User: The target is a DsrE family protein from Candidatus Acidulodesulfobacterales.

Target sequence: MAKVAVIVLEGTELKESVAKMRHAKIYSKEIKAEGNEIILIFDGNGTKWLDIISNDTSDFDFLNKLFREIQSMGIIYRACDFCSTRKEVKDSLVKKNIELVSEYDGHPNVGRLINEGYQVIVI

Starting minibinder: SVEQSPQYQRLLDRLRAIIARFQRAEENADEDEEEHEQIIEELEDEAQELIQEILAAMQAAENPEDREAYRQLGNKAILLLLVVMDA

This is the structural model for those sequences.
């Protein structure tokens, strides 16, 4: 059983970037389904992704199903505090009670993850 | 509010049209796999174009309330593209 961190750096506005976010979701589900520990970390432009997928889409309810799947599988998710501020999504994430990470100059500490035995995938 | 403006409503109507066409394509997916794949690719392109137009409207907006409204509409369009790709 492995410990895996999937770090999403990819942006939100290009079709290719959206395809990469789709794969981040797929990998996180597969890793969890194989009985591994998984944390999904949104950093850089990826902080916008956590805001997007957690958005209230009650007028288009089927759009909420992607985020609910992450939640129902018990996949832990976090966002970089500094980058959430830079990308102007911090207030939204805080309102949703999403945990922000500020370990190394306001960012997640990838060195700590490695020392704790995490395998790190960056997208 | 900007949400009642003709520009916002045109963009929202385009979002709704893509959603409706996507839902119909999913209902008919078993009938012709090649046709379904073609429709999905067209919807991806249409959603991408819509995203760019909403972002342009957001960038052109003069006040924070209008920018926030377009940002939220854009987020829905981006999420739609993700969902369409996942089909």
């Amino acid at each position: 059983m492995a410990k895996v961190a999937v770090i999403v750096l990819e942006g939100t506005e290009l079709k290719e970037s959206v395809a990469k976010m789709r794969h981040a979701k797929i990998y996180s589900k597969e890793i969890k389904a194989e009985g591994n520990e998984i944390i999904l970390i949104f950093d850089g432009n990826g902080t916008k992704w956590l805001d997007i997928i957690s958005n209230d889409t009650s007028d288009f309810d089927f759009l909420n199903k992607l985020f609910r799947e992450i939640q129902s599988m018990g996949i832990i998710y976090r966002a970089c505090d500094f980058c959430s501020t830079r990308k102007e999504v911090k207030d939204s994430l805080v309102k949703k009670n999403i945990e922000l990470v500020s370990e190394y100059d306001g960012h997640p500490n990838v060195g700590r993850l490695i020392n704790e035995g995490y395998q790190v995938i960056v997208i | 509010s900007v949400e009642q403006s003709p520009q916002y409503q045109r963009l929202l109507d385009r979002l709704r049209a893509i959603i409706a066409r996507f839902q119909r394509a999913e209902e008919n997916a078993d009938e012709d796999e090649e046709e379904h794949e073609q429709i999905i690719e067209e919807l991806e392109d249409e959603a991408q174009e819509l995203i760019q137009e909403i972002l342009a409207a957001m960038q052109a907006a003069e006040n924070p309330e209008d920018r926030e409204a377009y940002r939220q509409l854009g987020n829905k369009a981006i999420l739609l593209l993700l969902v369409v790709m996942d089909a």

Model: All the structures and binding effects discussed here are predicted by computation, not measured.

User: What do Phe22→Met, Gln23→Met and Leu80→Pro do to the binder?

Model: Predicted affinity falls sharply. Met23 settles against the target's Phe62, but Met22 gives up the hold Phe22 has there. Pro80 still touches the target's Leu63, yet proline lacks a backbone NH and may distort the binder's third helix. The starting design remains the parent sequence.

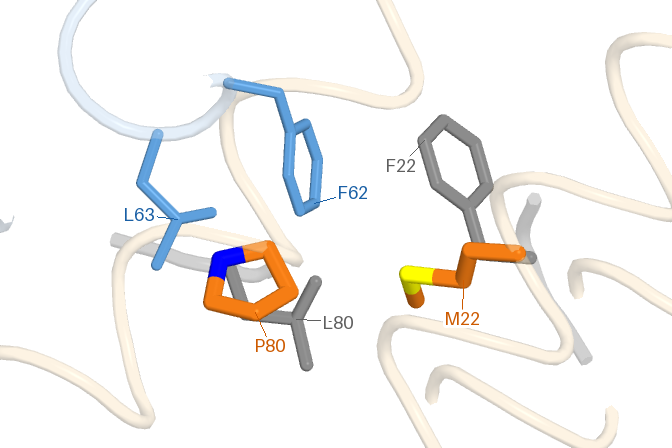
Leu80→Pro and Phe22→Met beside the target's Phe62 and Leu63, with old side chains gray, new ones orange and target residues blue. In every panel, a dashed line is a polar contact in that particular model; some don't hold up in repeat predictions, and the text doesn't count them.

User: How about Ile19→Thr, Asn75→Gln and Met85→Arg?

Model: They are expected to hurt badly, and no reliable bound structure emerges. In the parent, Ile19 meets the target's Phe60 and Phe62, Asn75 its Ile52, and Met85 its Lys15, Val18, Ala19 and Arg22. Threonine may be too polar for the aromatic patch, and arginine could be repelled by the basic residues.

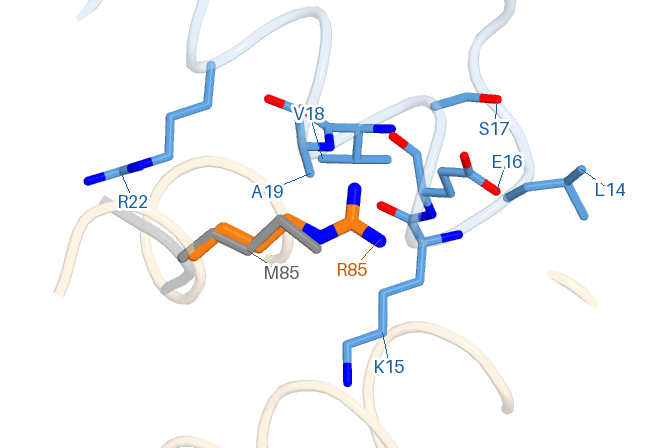
Met85→Arg, overlaid on the parent's pose, near the target's Lys15, Val18, Ala19 and Arg22.

User: And Glu44→Asp, Lys76→His and Leu81→Glu?

Model: This variant is predicted to bind more weakly. The shorter Asp44 loses the salt bridge to the target's Lys15, and Glu81 puts a charge against its nonpolar Val18. His76 trades a salt bridge with the target's Asp59 for hydrogen bonds to Asn55 and the Asp56 backbone.

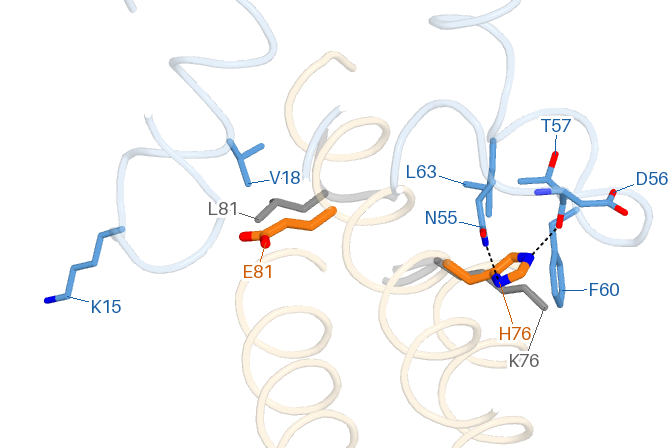
Lys76→His and Leu81→Glu with the target's Val18, Asn55, Asp56 and Phe60.

User: What happens with Leu81→Ala and Asp86→Leu?

Model: The pair is a far poorer predicted binder, with no dependable placement on the target. Alanine offers less surface than Leu81 to cover the target's Val18, and leucine cannot replace Asp86's salt bridges to its Arg22 and Lys25. Either loss could be responsible.

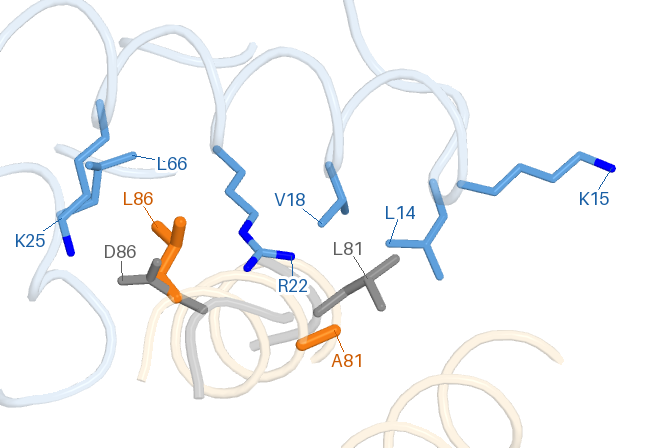
Asp86→Leu and Leu81→Ala near the target's Val18, Arg22 and Lys25.

User: What about Ala29→Lys and Asn75→Tyr?

Model: These are predicted to strengthen binding. Where Asn75 touches only the target's Ile52, Tyr75 lies against Asp51, Ile52 and Asn55 and hydrogen-bonds to Asp51. A broad ring with a polar tip plausibly suits that mixed surface. Position 29 makes no lasting contact either way, so tyrosine is the likelier contributor, though it is not tested alone. Both changes enter the parent sequence.

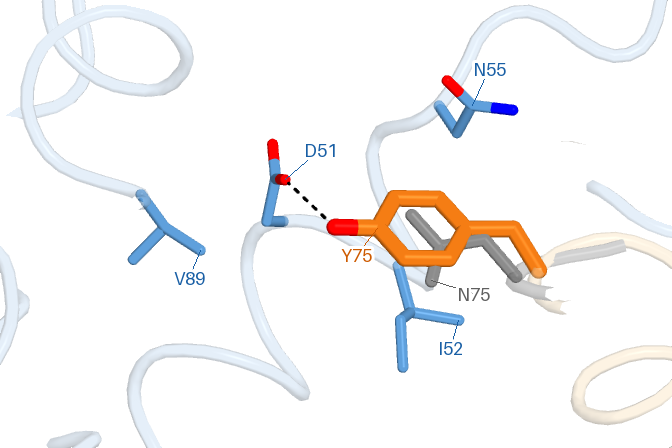
Asn75→Tyr beside the target's Asp51, Ile52 and Asn55.

User: How do Ile19→Val, Leu55→Lys and Leu81→Met compare with that parent?

Model: Predicted affinity hardly moves. Val19 keeps the target's Phe60 and Phe62, and Met81 keeps its Lys15 and Val18. Lys55, on the binder's second helix, adds a salt bridge to the target's Glu13 with no net gain for the set. The parent stays.

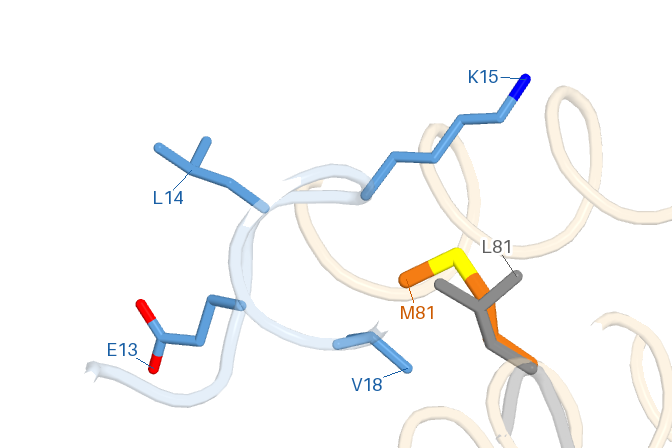
Leu81→Met near the target's Lys15 and Val18.

User: What comes of Gln48→Asp, Leu80→Tyr and Leu82→Asn?

Model: They are predicted to weaken binding greatly, leaving the pose uncertain. Gln48 hydrogen-bonds to the target's backbone at Glu13 and Lys15, which aspartate is poorly equipped to do. Leu80 rests on the target's Phe62 and Leu63, and Leu82 on its Val18, Arg22 and Leu66. Bulky tyrosine and polar asparagine may both fit these largely nonpolar sites badly.

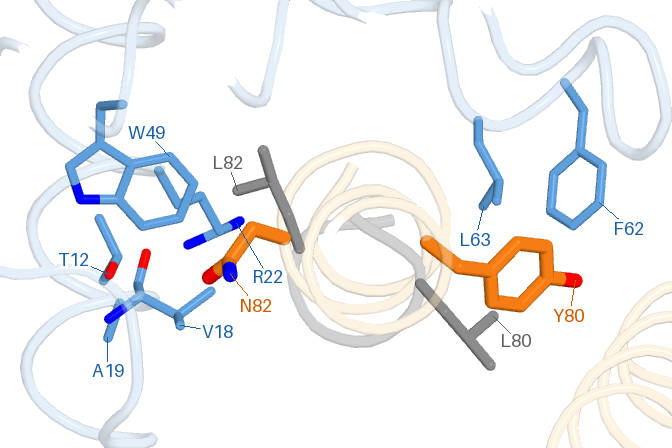
Leu82→Asn and Leu80→Tyr, overlaid on the parent's pose, near the target's Val18, Arg22, Phe62 and Leu63.

User: And Arg16→Phe, Asp45→Ser and Ile78→Val?

Model: Predicted affinity falls. Phe16 touches the target's Phe60 as arginine does, but Ser45 drops the salt bridge to its Lys15. Val78, a carbon smaller, keeps the target's Trp49 and Ile52 but no longer reaches Thr12.

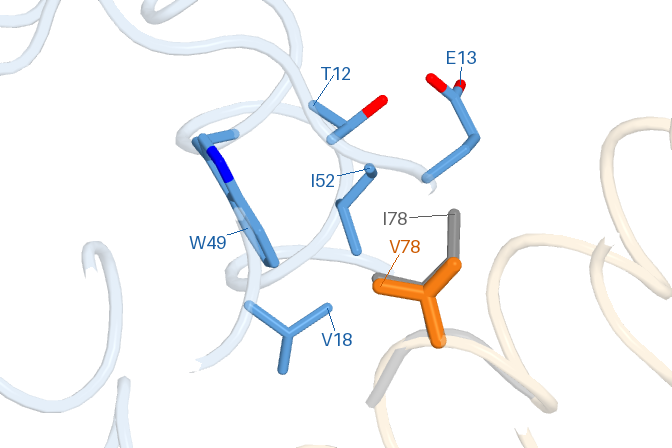
Ile78→Val with the target's Thr12, Trp49 and Ile52.

User: What do Glu26→Val and Met85→Gln do?

Model: They are expected to hurt. Position 26 has no stable target contact before or after, which points toward position 85. Gln85 hydrogen-bonds to the target's Arg22 and still meets Val18, but loses methionine's contacts with Lys15 and Ala19. The binder's Asp86 also loses its salt bridge to Arg22.

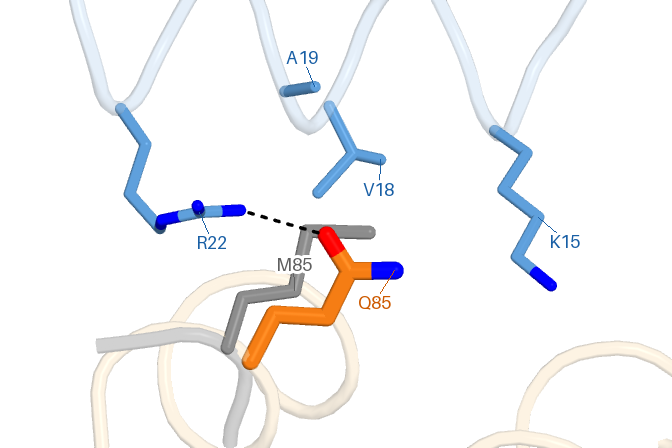
Met85→Gln near the target's Lys15, Val18, Ala19 and Arg22.

User: How do Asp45→Glu, Leu81→Val and Leu82→Trp fare?

Model: The result is a poorer predicted binder. Trp82 extends leucine's reach to the target's Met21, Lys25, Trp49 and Ile53, but Glu45, Val81 and the unchanged Glu44 all lose touch with its Lys15. The large ring may shift the binder, so wider contact need not mean a better fit.

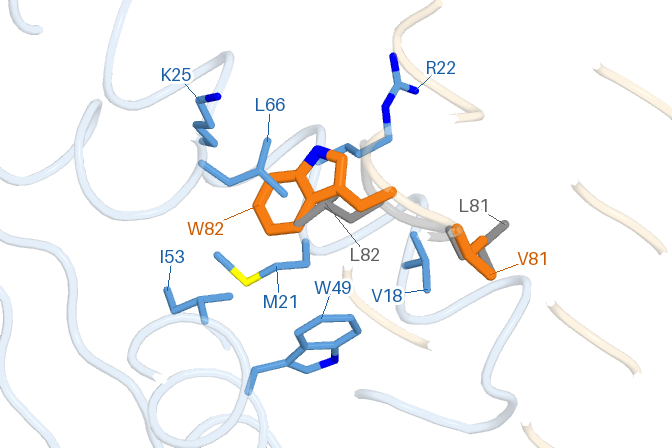
Leu82→Trp and Leu81→Val among the target's Val18, Met21, Arg22, Lys25 and Trp49.

User: What about Glu44→His and Leu82→Arg?

Model: Predicted affinity drops steeply, and the bound arrangement cannot be trusted. Histidine removes an acidic partner of the target's Lys15. Arginine would bring a positive charge to where Leu82 nestles among the target's Val18, Leu66 and already positive Arg22, probably a costly place for one.

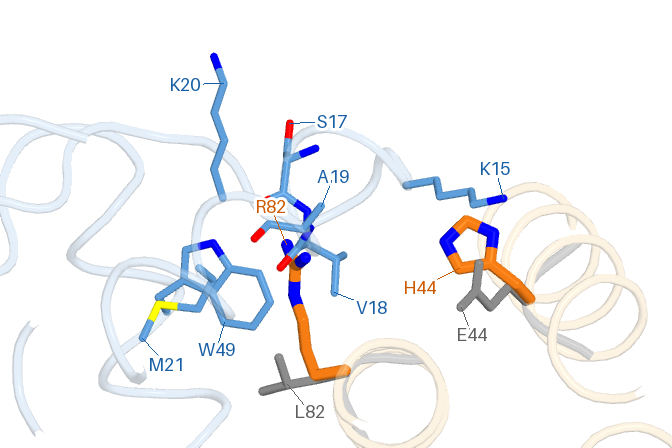
Leu82→Arg and Glu44→His, overlaid on the parent's pose, near the target's Lys15, Val18 and Met21.

User: And Asp45→Trp with Ile78→Glu?

Model: This pair is predicted to bind much more weakly. Trp45 forfeits the salt bridge to the target's Lys15. Glu78 keeps the target's Ile52 but leaves Thr12 and Trp49. It hydrogen-bonds to the backbone of the target's Glu13, yet sits near that residue's negative charge, which likely repels it.

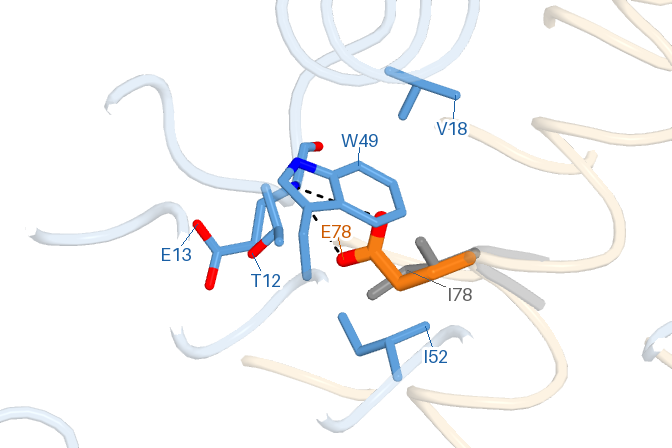
Ile78→Glu near the target's Thr12, Glu13, Trp49 and Ile52.

User: What follows from Glu44→Gln, Gln72→Ser and Met85→Trp?

Model: Together they are expected to hurt severely. Neutral Gln44 lets go of the target's Lys15, and Ser72 only grazes its Asn55, losing glutamine's hydrogen bond. Trp85 keeps the target's Lys15 and Val18 but loses Ala19 and the backbone hydrogen bond to Arg22, perhaps because a rigid ring cannot lie as methionine does.

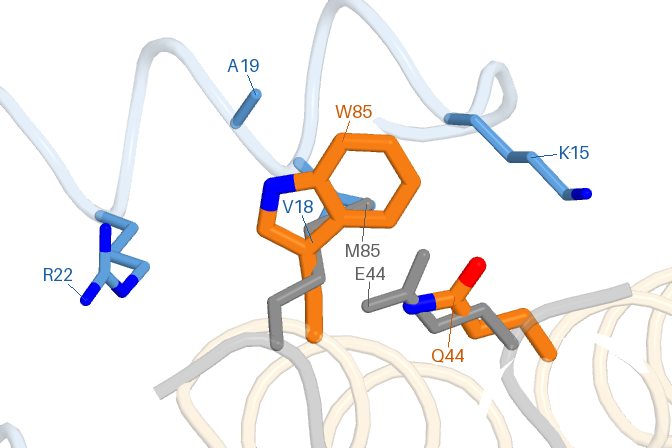
Met85→Trp and Glu44→Gln around the target's Lys15, Val18, Ala19 and Arg22.

User: How about Leu12→Lys and Gln52→Glu?

Model: They are predicted to weaken binding. Leu12, on the binder's first helix, leans on the target's Phe60, while Lys12 does not. Glu52 loses glutamine's hydrogen bond to the backbone of the target's Glu13 and may also be repelled by that acid.

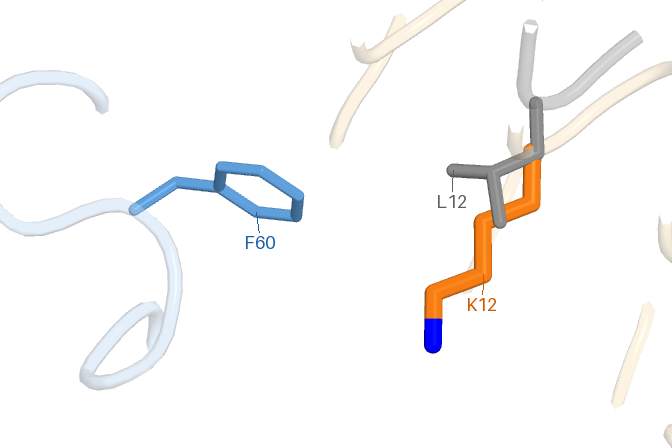
Leu12→Lys beside the target's Phe60.

User: And Leu12→Glu with Leu79→Phe?

Model: This is a much poorer predicted binder. Glu12 abandons the target's Phe60 as lysine does, suggesting that neither charge suits the site. Phe79 adds the target's Leu66 to leucine's contacts with Ile52, Ile53 and Leu63, but may crowd them, since the binder's Lys76 comes away from Leu63.

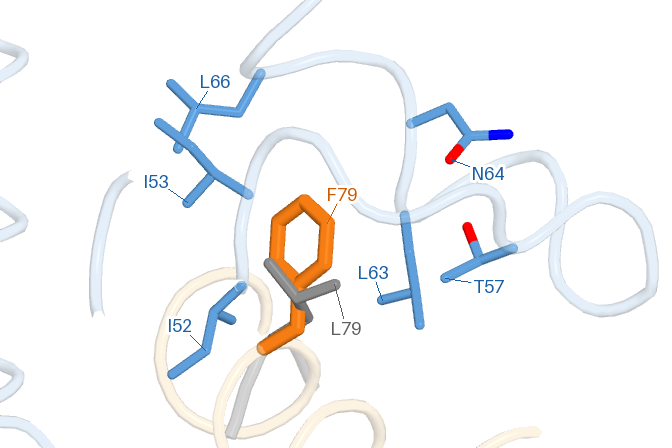
Leu79→Phe among the target's Ile52, Ile53, Leu63 and Leu66.

User: What do Leu15→Met, Phe22→Trp and Leu55→Met do?

Model: Predicted binding is essentially unchanged. The new side chains keep the old partners on the target: Phe60 for Met15, Phe62 for Trp22 and Glu13 for Met55. These sites seem to tolerate similar hydrophobic residues. The parent stays.

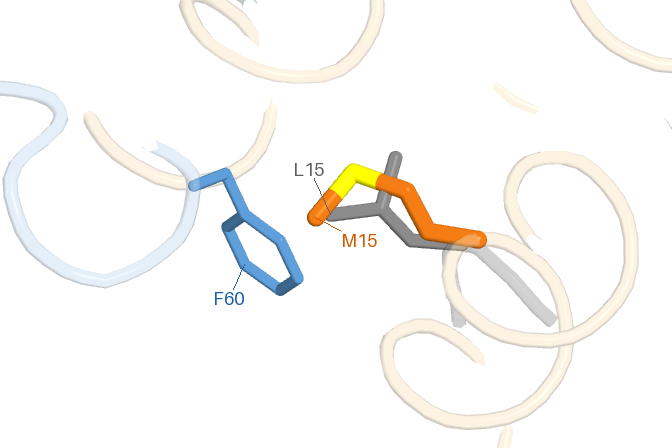
Leu15→Met beside the target's Phe60.

User: What about Gln23→Phe, Gln52→Leu and Leu81→Met?

Model: Predicted affinity rises. Gln23 only brushes the target's Phe62, whereas Phe23 rests against it, plausibly a favorable meeting of aromatic rings. Leu52 gives up the hydrogen bond to the target's Glu13 backbone, so that bond appears dispensable. Met81 preserves contact with the target's Lys15 and Val18. No change is isolated, and all three join the parent sequence.

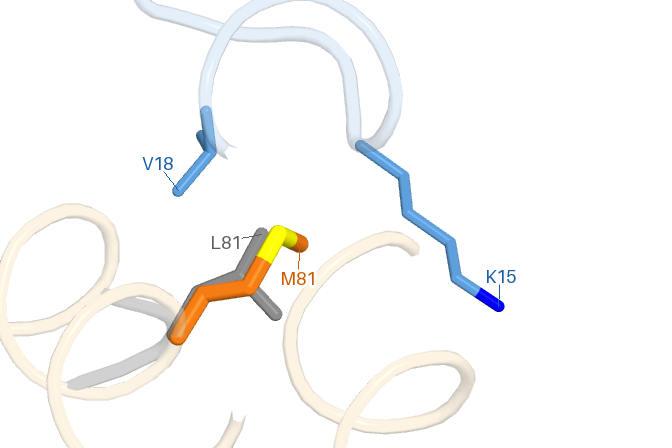
Leu81→Met with the target's Lys15 and Val18.

User: And Glu35→Arg with Glu42→Gln?

Model: They are expected to make little difference. Both lie on the binder's second helix, with no persistent target contact before or after. The parent is kept.

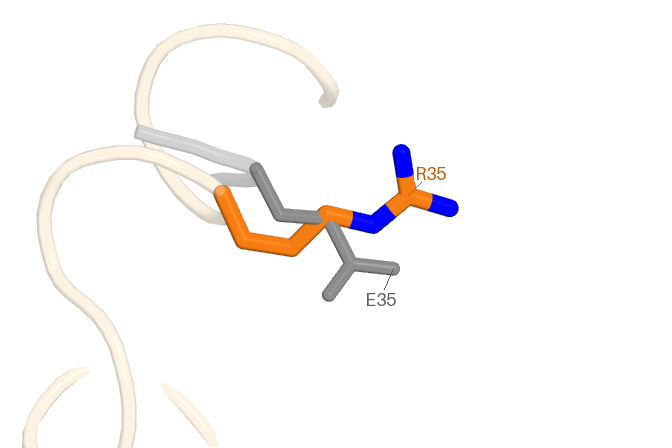
Glu35→Arg, with no target residue close enough to be drawn.

User: Which design comes out best overall?

Model: The parent carrying Gln23→Phe, Ala29→Lys, Gln52→Leu, Asn75→Tyr and Leu81→Met. It is predicted to bind more tightly than the start, with a confidently modelled interface.

Final sequence: SVEQSPQYQRLLDRLRAIIARFFRAEENKDEDEEEHEQIIEELEDEAQELILEILAAMQAAENPEDREAYRQLGYKAILLMLVVMDA

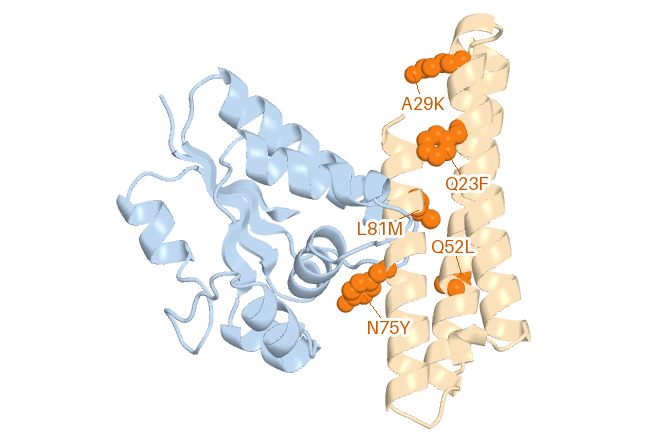
The whole final complex, with the target pale blue, the binder pale orange and side chains that differ from the start as orange spheres.

User: What does this target want from a binder?

Model: The predictions favor a hydrophobic third helix, with Ile78, Leu79, Leu80, Leu82, Val83, Met85 and leucine or methionine at 81 covering the target's Val18, Trp49, Ile52, Phe62, Leu63 and Leu66. On the first helix they favor nonpolar side chains at 12, 15, 19 and 23 against the target's Phe60 and Phe62.

Around that core, they favor the binder's Glu44 and Asp45 facing the target's Lys15, Asp86 facing its Arg22 and Lys25, Gln48 bonding to its backbone, and Tyr75 reaching its Asp51. Even swapping one acid for the other at 44 or 45 loses the modelled salt bridge.

Because the changes come in groups, individual effects remain inferences. Still, the predictions argue against charges at binder positions 12, 78, 81, 82 and 85, proline at 80, smaller side chains at 78 and 81, and bulky rings at 79, 80, 82 and 85.